Substitutions in a nanobody against a RusA family endodeoxyribonuclease

The target was a RusA family crossover junction endodeoxyribonuclease from Alphaproteobacteria.

Target sequence: MSVELEFPIEFVVQGTPVSLQAKRAEALKAWRTRVREASYSGLPEGHFSTDRPVSVTLYYFPDGQMQGDVDNIVKPVLDALCRHIYFDDHQVERVWVQKFEPGRLFEFRQPSKALSEALTGPKPLLYVRLGDDPTEGLV

Starting nanobody, numbered sequentially along the chain: QLQLVESGGGLVQAGGSLRLSCTASGSIDESGWFRQGPGKEREFVAVIYGDDDYTYYVDSVKGRFTISRDNAKNTLYLQMNSLKSEDTAVYYCAAAGLFGGRATNYWGKGTRVTVSS

The predicted pose of the binder on its target:
Amino acid sequence: MSVELEFPIEFVVQGTPVSLQAKRAEALKAWRTRVREASYSGLPEGHFSTDRPVSVTLYYFPDGQMQGDVDNIVKPVLDALCRHIYFDDHQVERVWVQKFEPGRLFEFRQPSKALSEALTGPKPLLYVRLGDDPTEGLV
Amino acid sequence: QLQLVESGGGLVQAGGSLRLSCTASGSIDESGWFRQGPGKEREFVAVIYGDDDYTYYVDSVKGRFTISRDNAKNTLYLQMNSLKSEDTAVYYCAAAGLFGGRATNYWGKGTRVTVSS
């Protein structure tokens, strides 16, 4: 019997995301491990990867002005989740990535429990949400 | 269609060790061990994921059990140390992977482990 994943999957990763352009392989490997370990707060024990299409939302909350470009944090996170939540990165239909630097005003409508904890938690951190609805957020 | 065959189960005294093996008929991507104790639901024990052999364990076996695999032999292992009576169960090998673009889960028939006090 397999444990079927239920969406949305949400979790928070503490720390500064490692950029796609990171110069050290150890930093990327450590980051992949941190992402996977954090993901268990949003996963059942003993899950296998899904073959379903997924959407990924990344909200980065730095503790100051972000160093580097926001899009460079995407691929390392997707790589960490590949062969953990989904089998192949081609299953990722959409990625939303956004930074929220201190001192800027923003409002979240009806944040989930996980997002609420991210908003009030120590920074820097990355909030991650995976959904199984490819039309999610279409305008 | 992937076939999974477990071996290595048996009777062992508490505190002892046992090594389970699971041989697959082909390559495996994600795999793990589950167990079903007397009168209980099947529960997760350990899993190993593909890319870098990342492992995850249920809390009750952490530090005592080690999952590993040999991809050249299509074989998954579970080294069980410091066994307790609560570990008595039928142990099932499980694997998941893409077949024709679809995730398919495969299960072995199980191997019985009995831990006597």

All structures and binding changes described here were predicted computationally, not observed in experiments.

1. Leu98Val shortened a binder side chain that lay against target Phe87. The prediction was that, should it be adopted, the target would be held more weakly. Valine still reached Phe87, but binder Asp51 lost its salt bridge to target Arg83, perhaps through a small shift in the pose. The starting design remained the parent sequence.

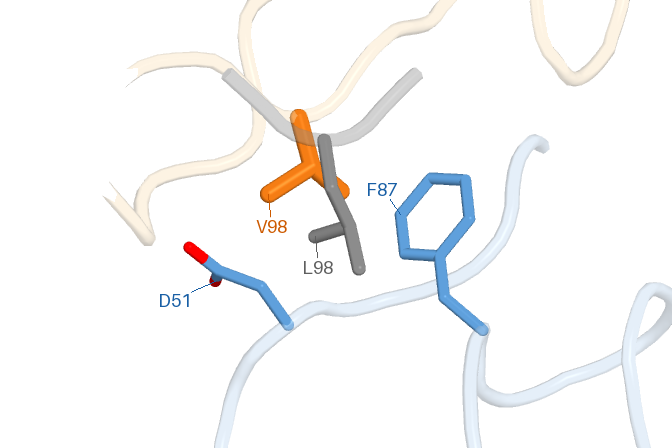
Leu98Val near target Asp51 and Phe87, with the old side chain gray, the new one orange and target residues blue. The close-ups each come from a single predicted structure, whose polar contacts are dashed; some don't hold up in repeat predictions, and the text doesn't count them.

2. Tyr56Leu/Ala95Phe replaced a tyrosine resting on target Tyr40 and an alanine that only grazed target Phe48. Per the model, the pair appeared to compromise binding and was not kept. Both contacts persisted, and binder Arg42 reached target Met1. Leucine may have matched Tyr40 less well than an aromatic ring did, though the two effects were not separated.

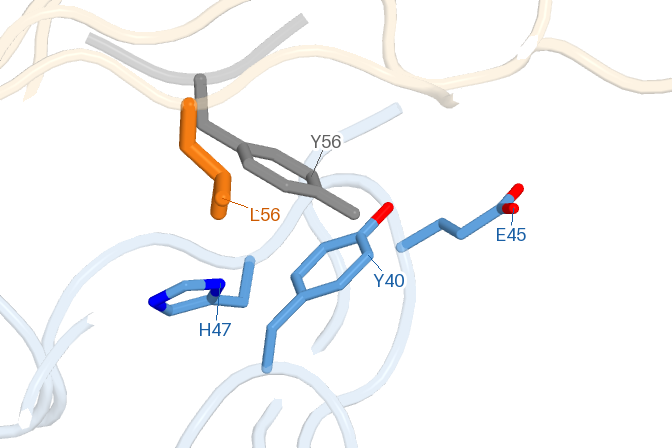
Tyr56Leu with target Tyr40, Glu45 and His47.

3. Glu30Trp/Ala94Glu altered two residues touching target Phe48, of which Glu30 also met target Phe87 and hydrogen-bonded to the side chain and backbone of Ser49. Carrying both, the modelled complex appeared far less stable than with the parent sequence. No reliable pose emerged. Losing those hydrogen bonds or pressing a charge against Phe48 could each have been responsible.

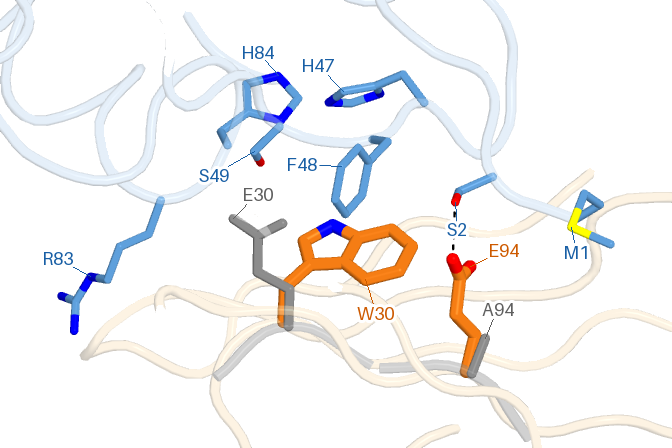
Glu30Trp/Ala94Glu with target residues including Phe48, Ser49 and Arg83.

4. Tyr49Trp enlarged a residue that sat against target His47 and His84 and hydrogen-bonded to His47. Once it was introduced, the nanobody was predicted to bind far more loosely. The variant could not be placed with confidence, but the indole may have been too bulky for the space beside the histidines.

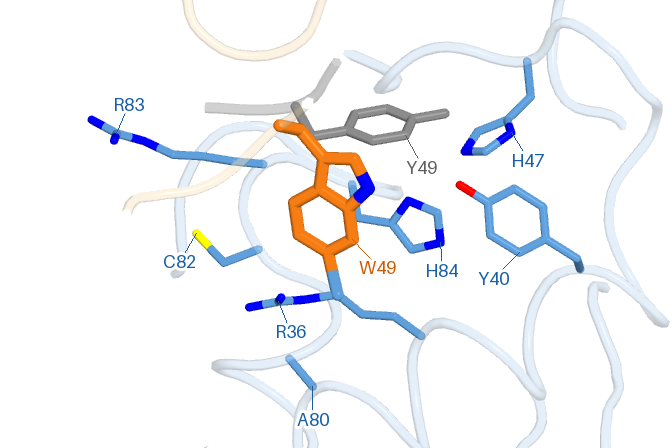
Tyr49Trp with target residues including Tyr40, His47 and His84.

5. Ser31Thr/Tyr49Ile changed that same tyrosine along with a serine that brushed target Phe48. Together they raised predicted affinity, and this variant became the parent sequence. Ile49 kept His84 but gave up His47, while Thr31 made no lasting contact. Binder Glu30 gained packing against target Arg83, as did binder Ala96 against target Phe87, although binder Val47 left Phe48 and binder Asp51 lost its salt bridge. The His47 hydrogen bonds thus seemed dispensable, but neither substitution could be credited alone.

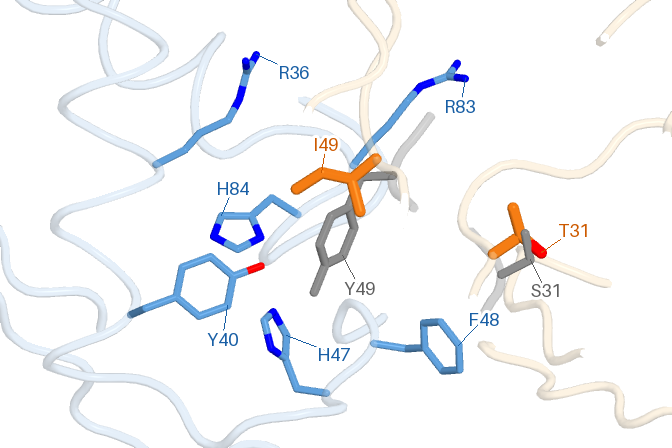
Ser31Thr/Tyr49Ile with target residues including His47, Phe48 and His84.

6. Glu30Tyr removed the carboxylate that hydrogen-bonded to target Ser49, on a side chain now lying against target Arg83 and Phe87. Were it adopted, the target was expected to be held far more weakly. There was no dependable structure to inspect. As with tryptophan, a large ring probably could not reproduce glutamate's fit against Ser49.

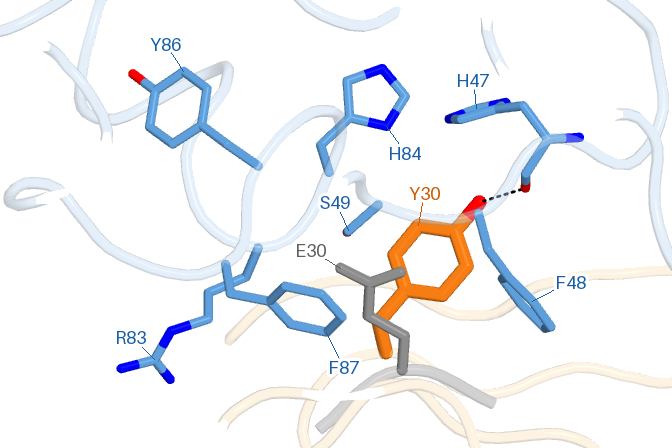
Glu30Tyr with target residues including Ser49, Arg83 and Phe87.

7. Gly101Val added a side chain where the binder's third hypervariable loop skimmed target Asp51. By the calculation, it appeared to weaken binding. The contacts were unchanged and offered no explanation, though the loop may have needed glycine's backbone freedom.

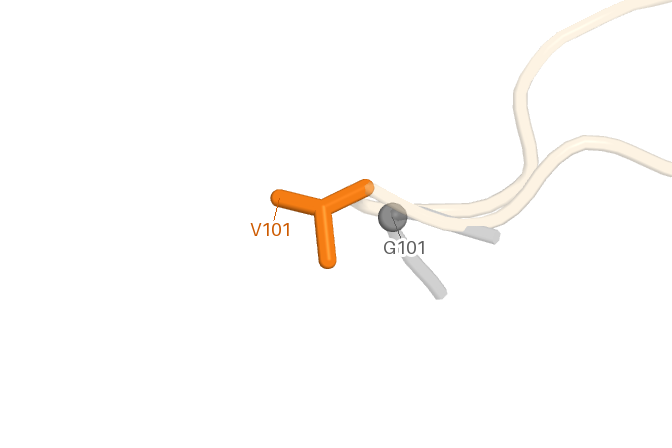
Gly101Val, with no target residue near enough to draw.

8. Ala96Ile enlarged a small residue tucked against target Phe48 and Phe87. With isoleucine there, the computed complex looked much less stable than with the parent sequence. Its pose was too uncertain to assign contacts. Branching so close to the backbone may have crowded the two phenylalanines.

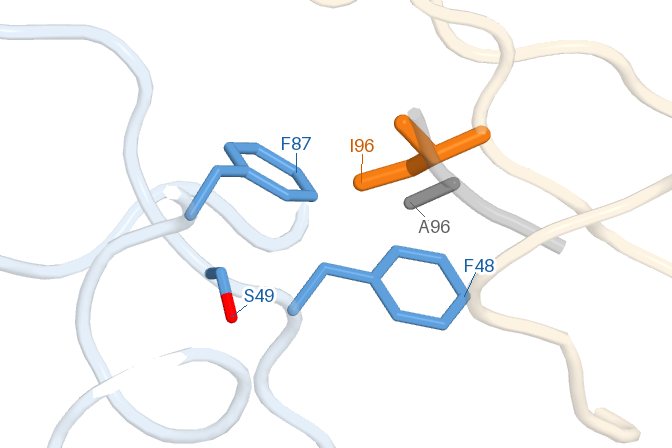
Ala96Ile with target Phe48, Ser49 and Phe87.

9. Ile49Tyr/Asp52Gly restored tyrosine beside target His84 and removed an aspartate salt-bridged to target Arg36. With both in place, the nanobody was predicted to bind much more loosely. Tyr49 regained its hydrogen bonds to target His47, but Gly52 held nothing, and packing on target Thr33, Gly46 and Arg83 was lost elsewhere. The missing salt bridge was a plausible cause, although the reversion may have contributed.

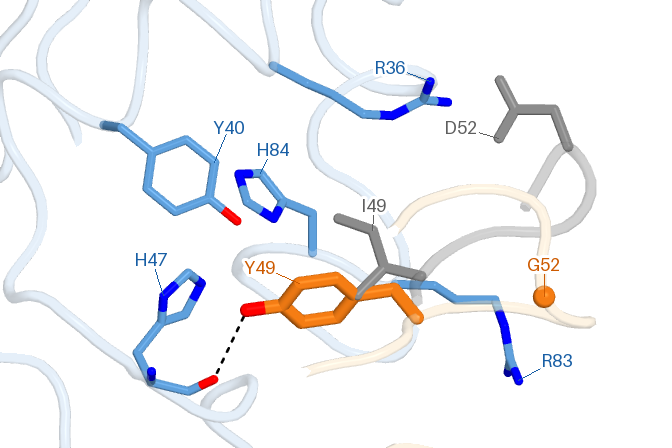
Ile49Tyr/Asp52Gly with target residues including Arg36, His47 and His84.

10. Tyr56Val took away the ring that rested on target Tyr40. Its effect was to lower predicted affinity sharply. Valine made no persistent contact and the interface rearranged: binder Gly50 and Asp51 engaged target Arg83 in place of Glu30, and binder Ile49 left target His84. Unlike leucine, valine was apparently too short to reach Tyr40.

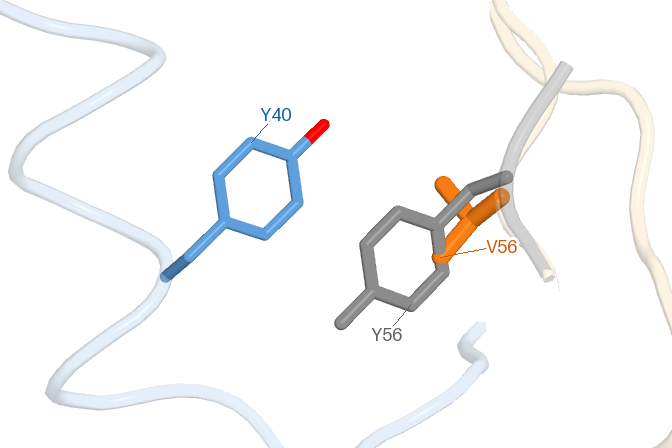
Tyr56Val beside target Tyr40, with the old binder superimposed on the new pose.

11. Asn105Thr changed a residue that hydrogen-bonded to target Ser2 and touched target Phe48. Should it be adopted, the model indicated, the target would be held more tightly, and it entered the parent sequence. Threonine kept both interactions and added packing against Ser2. Its hydroxyl and methyl groups probably suited this partly polar, partly hydrophobic spot.

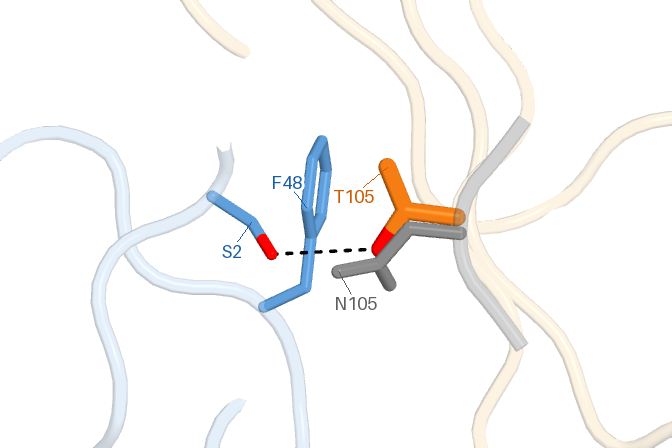
Asn105Thr with target Ser2 and Phe48.

12. Asp29Ala removed a side chain that lay against target Arg83 and formed a salt bridge with it. Per the prediction, the substitution appeared roughly neutral, and the parent sequence kept Asp29. Alanine lost touch with the target, while binder Gly50 gained a main-chain hydrogen bond to Arg83. That bond may have compensated, or the salt bridge may have contributed little.

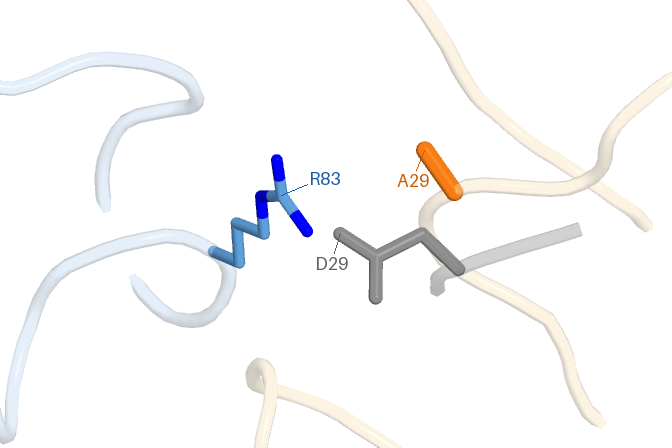
Asp29Ala beside target Arg83.

13. Tyr54Met/Ala96Trp replaced a tyrosine lying along the target helix at Thr33, Arg36, Glu37 and Tyr40, and the alanine against target Phe48 and Phe87. Carrying both, the modelled complex appeared about as stable as with the parent sequence, which was retained. Met54 kept all but Tyr40, and Trp96 met both phenylalanines. Binder Glu30 and Ala94 lost some contacts, while binder residues 49, 50 and 52 gained others, so the effects may have cancelled. Size alone evidently did not govern position 96.

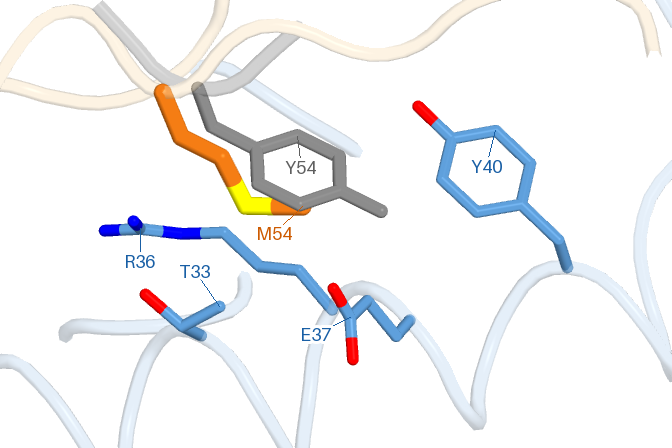
Tyr54Met with target Thr33, Arg36, Glu37 and Tyr40.

14. Ala96Tyr changed only that alanine beside the two phenylalanines. Once tyrosine was in place, the nanobody was expected to bind far more loosely. Tyr96 touched both rings and hydrogen-bonded to the backbone of target Ser49, but binder Glu30 lost its packing on target Arg83 and Phe87. Tyrosine may have displaced Glu30 from contacts that tryptophan had spared.

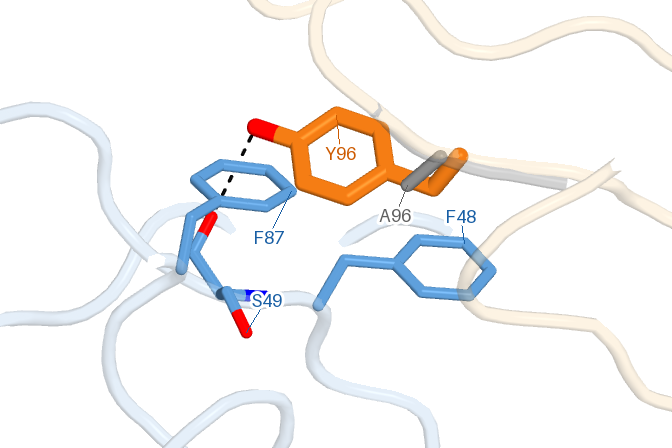
Ala96Tyr with target Phe48, Ser49 and Phe87.

15. Gly50Ile replaced a glycine in marginal contact with target Arg83. This raised the binder's computed affinity, and the substitution was kept. Ile50 itself made no stable contact, but binder Asp51 recovered its salt bridge to Arg83, and binder Asp52 gained one to target Arg32 along with packing on Lys29. The benefit was probably indirect, with a stiffer loop presenting both aspartates to the target's basic residues.

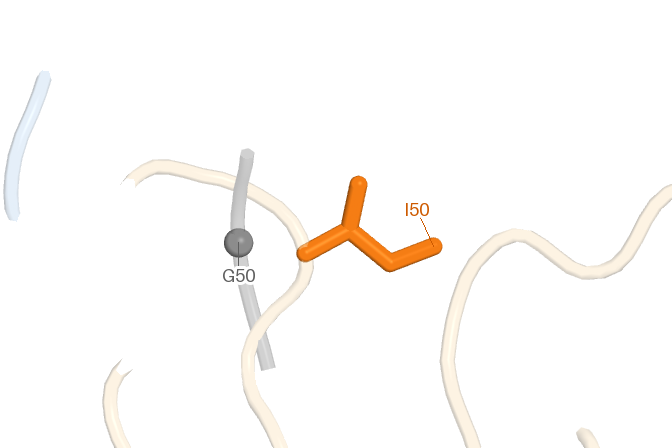
Gly50Ile, with no target residue close enough to show.

The best design carried Ser31Thr/Tyr49Ile/Gly50Ile/Asn105Thr and was predicted, with a confidently modelled interface, to bind far better than the starting nanobody.

Final sequence: QLQLVESGGGLVQAGGSLRLSCTASGSIDETGWFRQGPGKEREFVAVIIIDDDYTYYVDSVKGRFTISRDNAKNTLYLQMNSLKSEDTAVYYCAAAGLFGGRATTYWGKGTRVTVSS

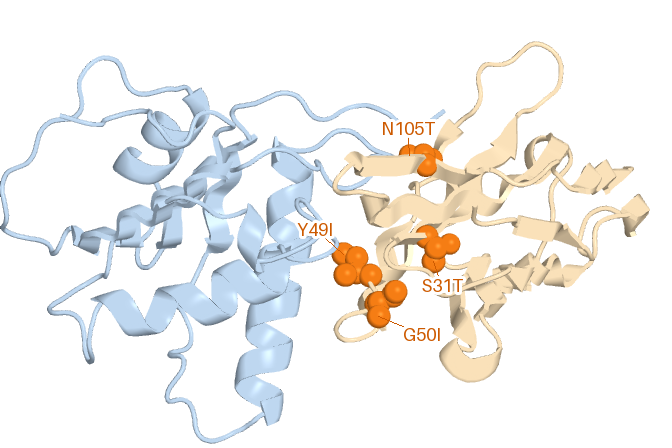
The final complex, with the target pale blue, the binder pale orange and side chains that differ from the start as orange spheres.

Overall, the predictions favored a binder that covered two patches. At the target's loop residues Phe48, Ser49 and Phe87, they favored glutamate at binder position 30 for hydrogen bonding, with Phe34, Ala94, Ala96, Leu98 and Thr105 packed around the rings. Along the target helix and nearby Arg83 and His84, they favored aspartates at 51 and 52 facing the arginines, isoleucines at 49 and 50, and tyrosine at 56 against target Tyr40. Positions 29 and 54 seemed more tolerant.

The predictions argued against aromatic residues at 30, tryptophan at 49, valine at 56, 98 or 101, and isoleucine or tyrosine at 96. On the weaker evidence of paired substitutions, they also disfavored adding an acid at 94 or removing the one at 52.